The binder, an antibody Fv, covers a surface of a DUF2158 domain-containing protein from Rhodobacterales made up of a glycine-rich loop, neighboring strands and a short helical turn. All structures and binding effects described here are computed, and none has been measured.

Target: MMSDHGIELGDSVRLKSGGPLMTYEGESHSTGDAICTWFDGTQRCQETFNHRAIEKADGPEAGPMTRVGR

Starting design: VH: EVTLKESGPALVKPTQTLTLTCTFSGFSLSTGYVLVGWIRQPPGKALEWLANIWYDDEKDYNPSLKNRLTISKDTSKNQVVLTMTNMDPVDTATYYCARSKMGGLGVWGQGTMVTVSS VL: DIQMTQSPSSLSASVGDRVTITCLASEDIYNELAWYQQKPGKAPKLLIYAASSLHSGVPSRFSGSGSGTDYTLTISSLQPEDFATYYCQQGLSKPFTFGGGTKVEIK

Numbering is sequential along each chain. Binder residues are marked VH or VL, and unmarked residues belong to the target.

## Mutant 1: VH Y55K + M102L + G103M

VH Tyr55 hydrogen-bonds to the Asp58 backbone, VH Met102 rests against Leu15, Pro20, Trp38 and Phe49, and VH Gly103 shares a backbone hydrogen bond with Gly18. In simulations, this mutant is predicted to bind far less favorably than the starting design. No reliable pose emerges, possibly because the new side chains spoil the close fit of CDR-H3.

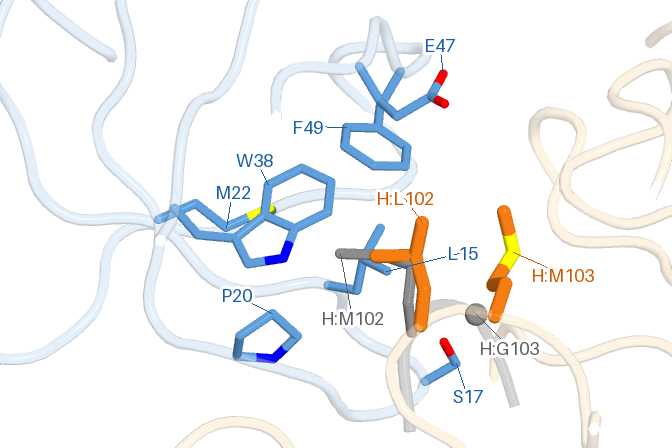
VH M102L + G103M near target Pro20, Trp38 and Phe49, with old side chains gray, new ones orange and target residues blue. These views use one predicted model apiece and draw its polar contacts as dashes; the text goes by what most predictions agree on, which may be fewer bonds.

## Mutant 2: VH Y33L + VL Y30D + VL E32I

VH Tyr33 lies against Leu21, VL Tyr30 contacts Asn50 and hydrogen-bonds to Arg52, and VL Glu32 touches Ala53. Computed binding is much weaker. The new contacts are uncertain, but removing two aromatic rings may cost packing on both chains.

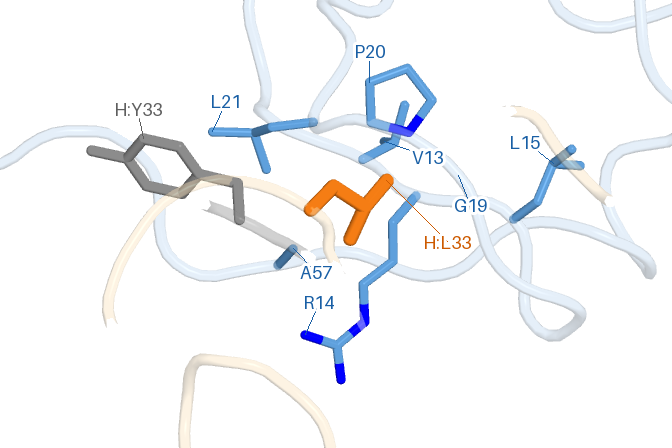
VH Y33L overlaid on the earlier pose, near target Pro20 and Leu21.

## Mutant 3: VH L35P + VL E32K + VL Y49H

VH Leu35 meets Gly18, VL Glu32 meets Ala53, and framework residue VL Tyr49 hydrogen-bonds to Glu47. With these substitutions, predicted affinity falls sharply. The binder cannot be placed with confidence. Proline could distort the backbone, and lysine could repel nearby Arg52.

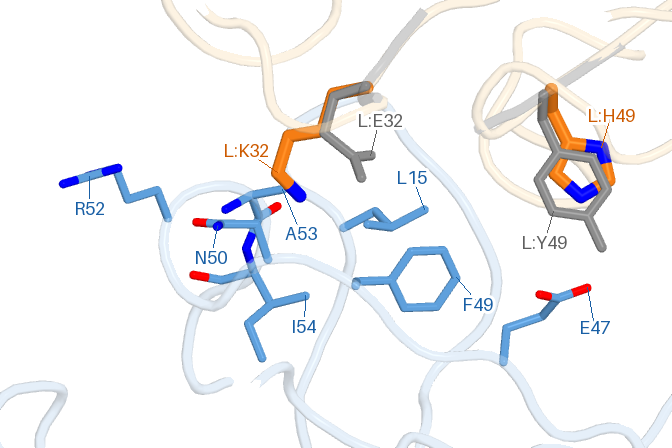
VL E32K + Y49H overlaid on the earlier pose, near target Glu47, Arg52 and Ala53.

## Mutant 4: VH M102L + VL E32F + VL F96W

VH Met102 occupies the hydrophobic patch around Trp38, VL Glu32 contacts Ala53, and VL Phe96 grazes Lys16. Modelled binding is far less favorable than for the running best, and the geometry is unresolved. Branched leucine may fit worse than flexible methionine, although neither this mutant nor the first isolates that change.

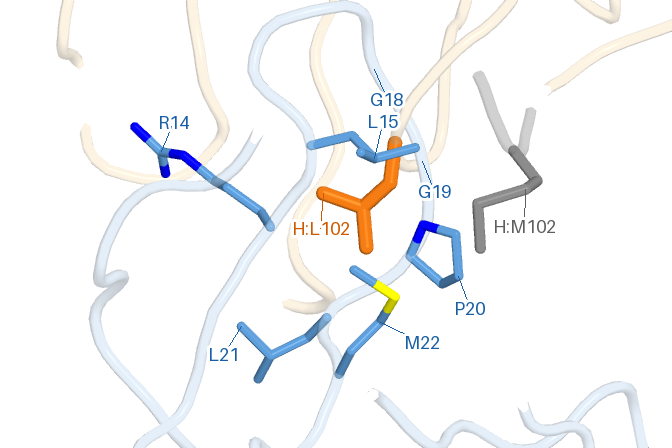
VH M102L overlaid on the earlier pose, near target Leu15 and Pro20.

## Mutant 5: VH S100D + VL G91D + VL L92I

VH Ser100 sits against Gly18, VL Gly91 brushes Lys16 and Ser17, and VL Leu92 covers Arg52 and Ala53. Computed binding is much weaker, with no dependable pose. Burying two carboxylates beside the target loop could be costly.

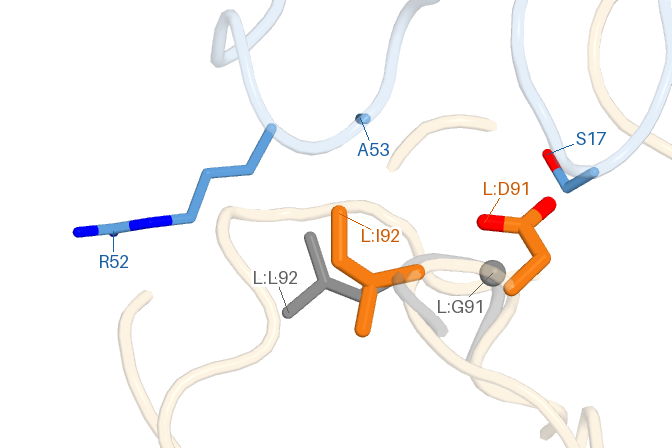
VL G91D + L92I overlaid on the earlier pose, near target Ser17, Arg52 and Ala53.

## Mutant 6: VL L92Y

Only VL Leu92 changes, where it meets Arg52 and Ala53 on the helical turn. Predicted affinity drops steeply. With no trustworthy pose, the cause is open, but tyrosine may be too large here.

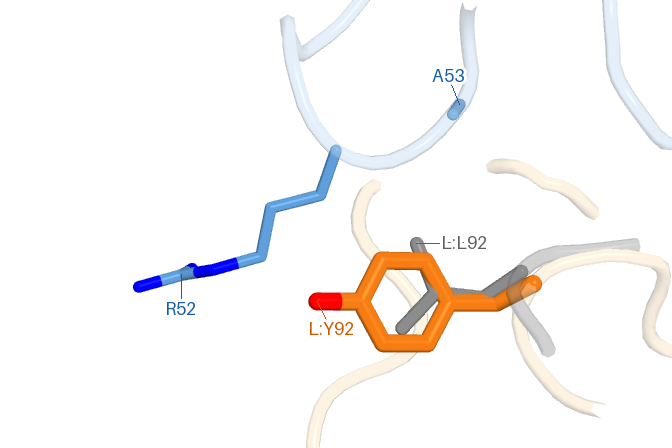
VL L92Y overlaid on the earlier pose, beside target Arg52 and Ala53.

## Mutant 7: VH D56Y

VH Asp56 in CDR-H2 forms a salt bridge with Arg14 but also lies near the like charge of Asp58. The mutant is predicted to bind less favorably than the running best. Its contacts are unresolved. A bulky ring may give up the polar pairing with Arg14 without supplying a useful replacement.

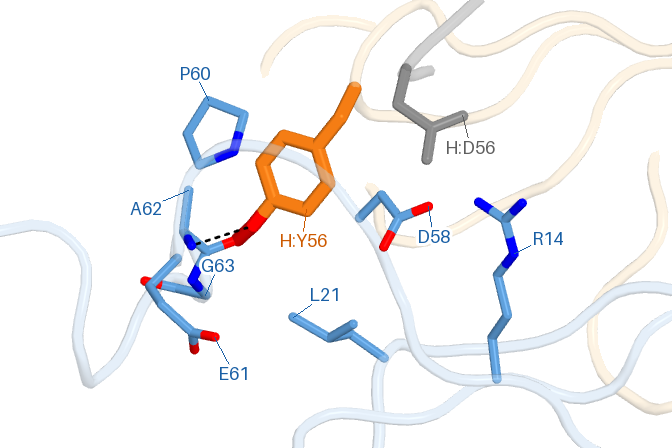
VH D56Y near target Arg14 and Asp58.

## Mutant 8: VH D56N + VH D60H + VL K94Y

VH Asp56 pairs with Arg14, while VH Asp60 and VL Lys94 have no lasting target contact. Computed binding is tighter, and this mutant becomes the running best.

VH Asn56 lightly touches Arg14 and Asp58, VL Tyr94 grazes Lys16, and VH His60 has no steady partner. Elsewhere, VH Tyr55 gains packing against Asp58, and VL Phe96 against Ser17. Neutral side chains may relieve repulsion near Asp58 and Lys16, but the credit cannot be assigned to any one substitution.

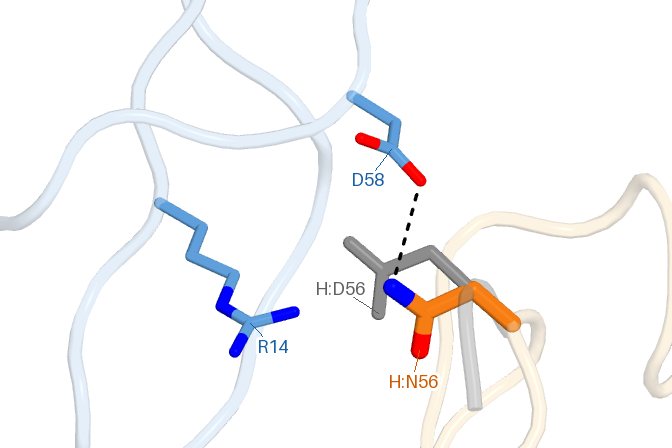
VH D56N beside target Arg14 and Asp58.

## Mutant 9: VL L92K

In the running best, VL Leu92 only brushes Lys16, Arg52 and Ala53. With lysine there, predicted affinity falls. VL Lys92 makes a backbone hydrogen bond to Lys16, while VH Tyr55 loses its packing against Asp58. A positive charge between two basic target residues probably outweighs the new bond.

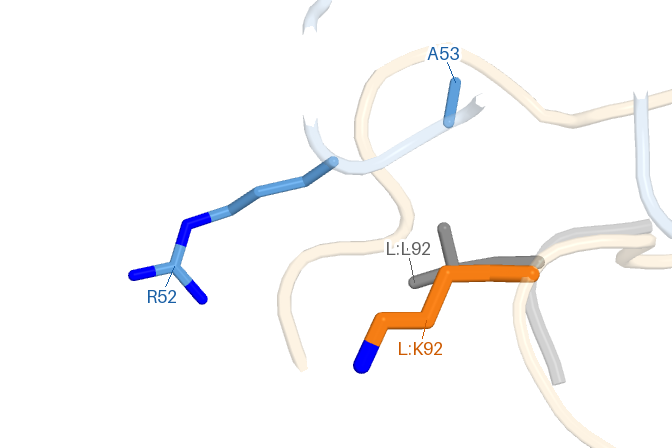
VL L92K beside target Arg52 and Ala53.

## Mutant 10: VL S93D

VL Ser93 in CDR-L3 makes no consistent contact with the target. The modelled mutant binds more favorably than the running best and replaces it.

VL Asp93 forms salt bridges with Lys16 and Arg52, so charge complementarity is the likely reason. VL Glu27 also pairs with Arg52, VL Tyr94 settles against Lys16, and VH Met102 regains contact with Phe49. These gains apparently outweigh the loss of VL Tyr30 packing against Arg52 and of the VL Tyr49 contacts with Glu47.

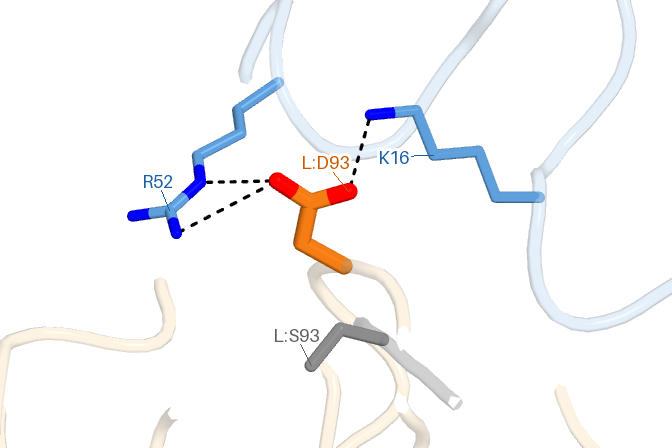
VL S93D beside target Lys16 and Arg52.

## Mutant 11: VH L35R

VH Leu35 lightly contacts Lys16, Ser17 and Gly18. Computed binding is much weaker. VH Arg35 lies against Ser17 and hydrogen-bonds to its backbone, but VH Met102 loses Leu15 and Phe49. The long, charged side chain may push CDR-H3 partly off the hydrophobic patch.

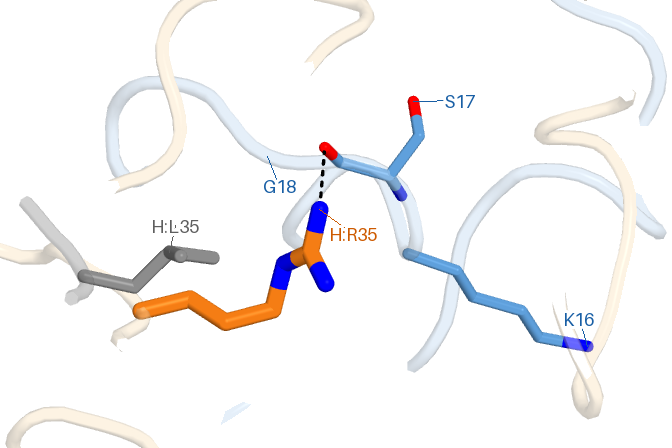
VH L35R beside target Lys16, Ser17 and Gly18.

## Mutant 12: VH H60L + VH G104N + VL Y30L

VH His60 grazes Arg14 and Glu55, VH Gly104 grazes Ser17, and VL Tyr30 rests on Asn50. Together, the substitutions greatly lower predicted affinity. No reliable structure explains this, though VH Asn104 might crowd the target loop.

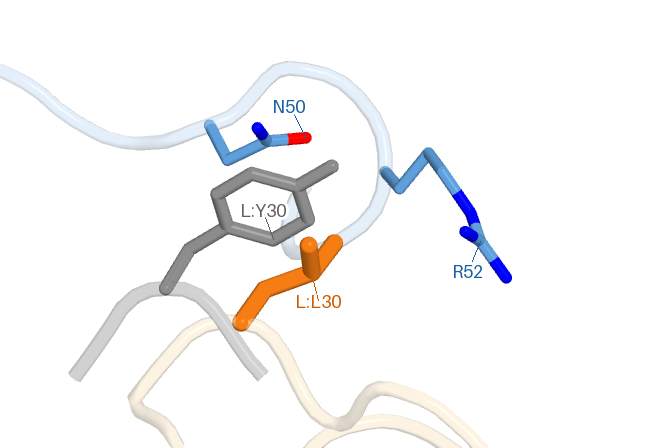
VL Y30L near target Asn50 and Arg52.

## Mutant 13: VL L92Y

This substitution now enters a CDR-L3 carrying VL Asp93 and VL Tyr94, with VL Leu92 against Arg52 and Ala53. In simulations, the mutant is predicted to bind far less favorably than the running best. VL Tyr92 keeps both contacts and adds a hydrogen bond to Asn50, and packing increases elsewhere. The contacts do not explain the result.

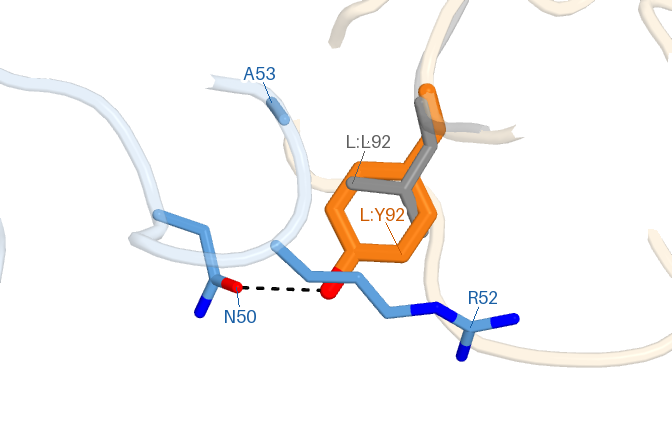
VL L92Y beside target Asn50, Arg52 and Ala53.

## Mutant 14: VH E58Y + H60A + G103E

VH Glu58 forms a salt bridge with Arg14 while lying near Glu55, VH His60 brushes both, and VH Gly103 bonds to the Gly18 backbone. Computed binding is much weaker, and the pose is uncertain. Losing the salt bridge or forcing glutamate against the loop could each contribute.

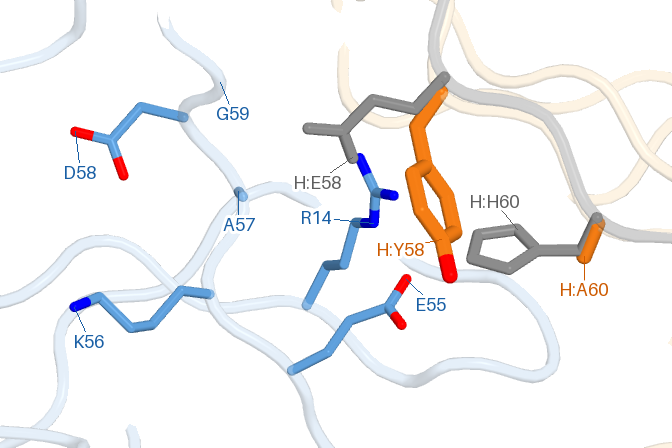
VH E58Y + H60A overlaid on the earlier pose, near target Arg14 and Glu55.

## Mutant 15: VH Y33R + VH Y55K + VL D93P

VH Tyr33 covers Leu21, VH Tyr55 skims Arg14, Leu21 and Ala57, and VL Asp93 bridges Lys16 and Arg52. Predicted affinity falls a long way, with no convincing pose. Removing that acid while adding positive charges near Arg14 probably works against this basic surface.

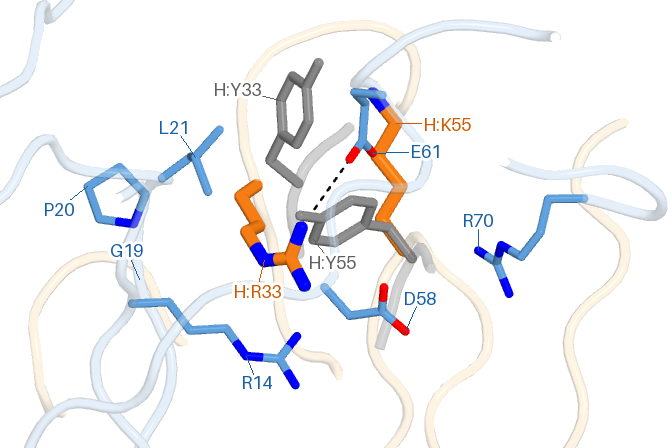
VH Y33R + Y55K near target Arg14, Leu21 and Asp58.

## Mutant 16: VL Y30V

VL Tyr30 in CDR-L1 rests against Asn50. With valine there, the mutant is expected to bind less favorably than the running best. VL Val30 still touches Asn50, but Arg52 loses its salt bridges to VL Glu27 and VL Asp93. The ring may help position Arg52 for those partners.

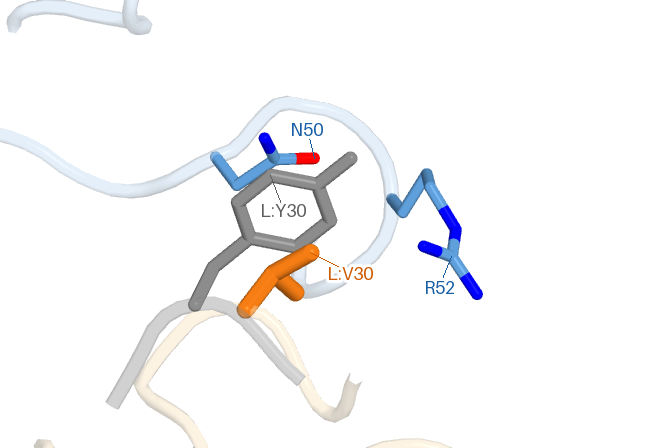
VL Y30V beside target Asn50 and Arg52.

## What the target favors

The best design is mutant 10, carrying VH D56N + VH D60H + VL S93D + VL K94Y. It is predicted to bind far better than the start, with moderate confidence in the modelled interface.

Final design: VH: EVTLKESGPALVKPTQTLTLTCTFSGFSLSTGYVLVGWIRQPPGKALEWLANIWYNDEKHYNPSLKNRLTISKDTSKNQVVLTMTNMDPVDTATYYCARSKMGGLGVWGQGTMVTVSS VL: DIQMTQSPSSLSASVGDRVTITCLASEDIYNELAWYQQKPGKAPKLLIYAASSLHSGVPSRFSGSGSGTDYTLTISSLQPEDFATYYCQQGLDYPFTFGGGTKVEIK

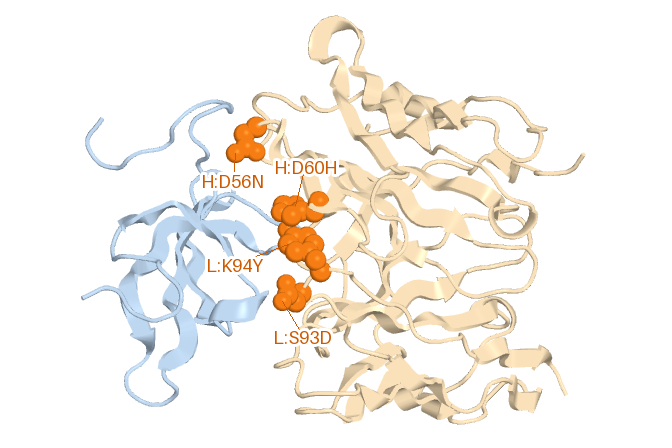
The final complex, with the target pale blue, the binder pale orange and the substituted side chains as orange spheres.

The predictions favor a close fit around the Gly18 loop. Flexible, hydrophobic VH Met102 covers Leu15, Gly19, Pro20, Trp38 and Phe49, while VH Gly103 supplies a backbone hydrogen bond. Aromatic residues surround them: VH Tyr33 on Leu21, VH Trp54 on Arg14 and Gly18, and VL Phe96 on Lys16 and Ser17. None of these positions is tested alone.

Around that center, the models favor acidic or neutral polar partners for the target's basic residues. The clearest case is VL Asp93 between Lys16 and Arg52, supported by VL Glu27. VH Glu58 and VH Asn56 engage Arg14, and VL Tyr94 lies against Lys16 while hydrogen-bonding to Glu55.

The predictions also favor keeping VL Leu92 and VL Tyr30. They argue against tyrosine or lysine at VL 92, valine at VL 30 and arginine at VH 35, and more tentatively against replacing the CDR-H3 glycines. An added hydrogen bond alone is a poor guide here, since several mutants gain one and still lose predicted affinity.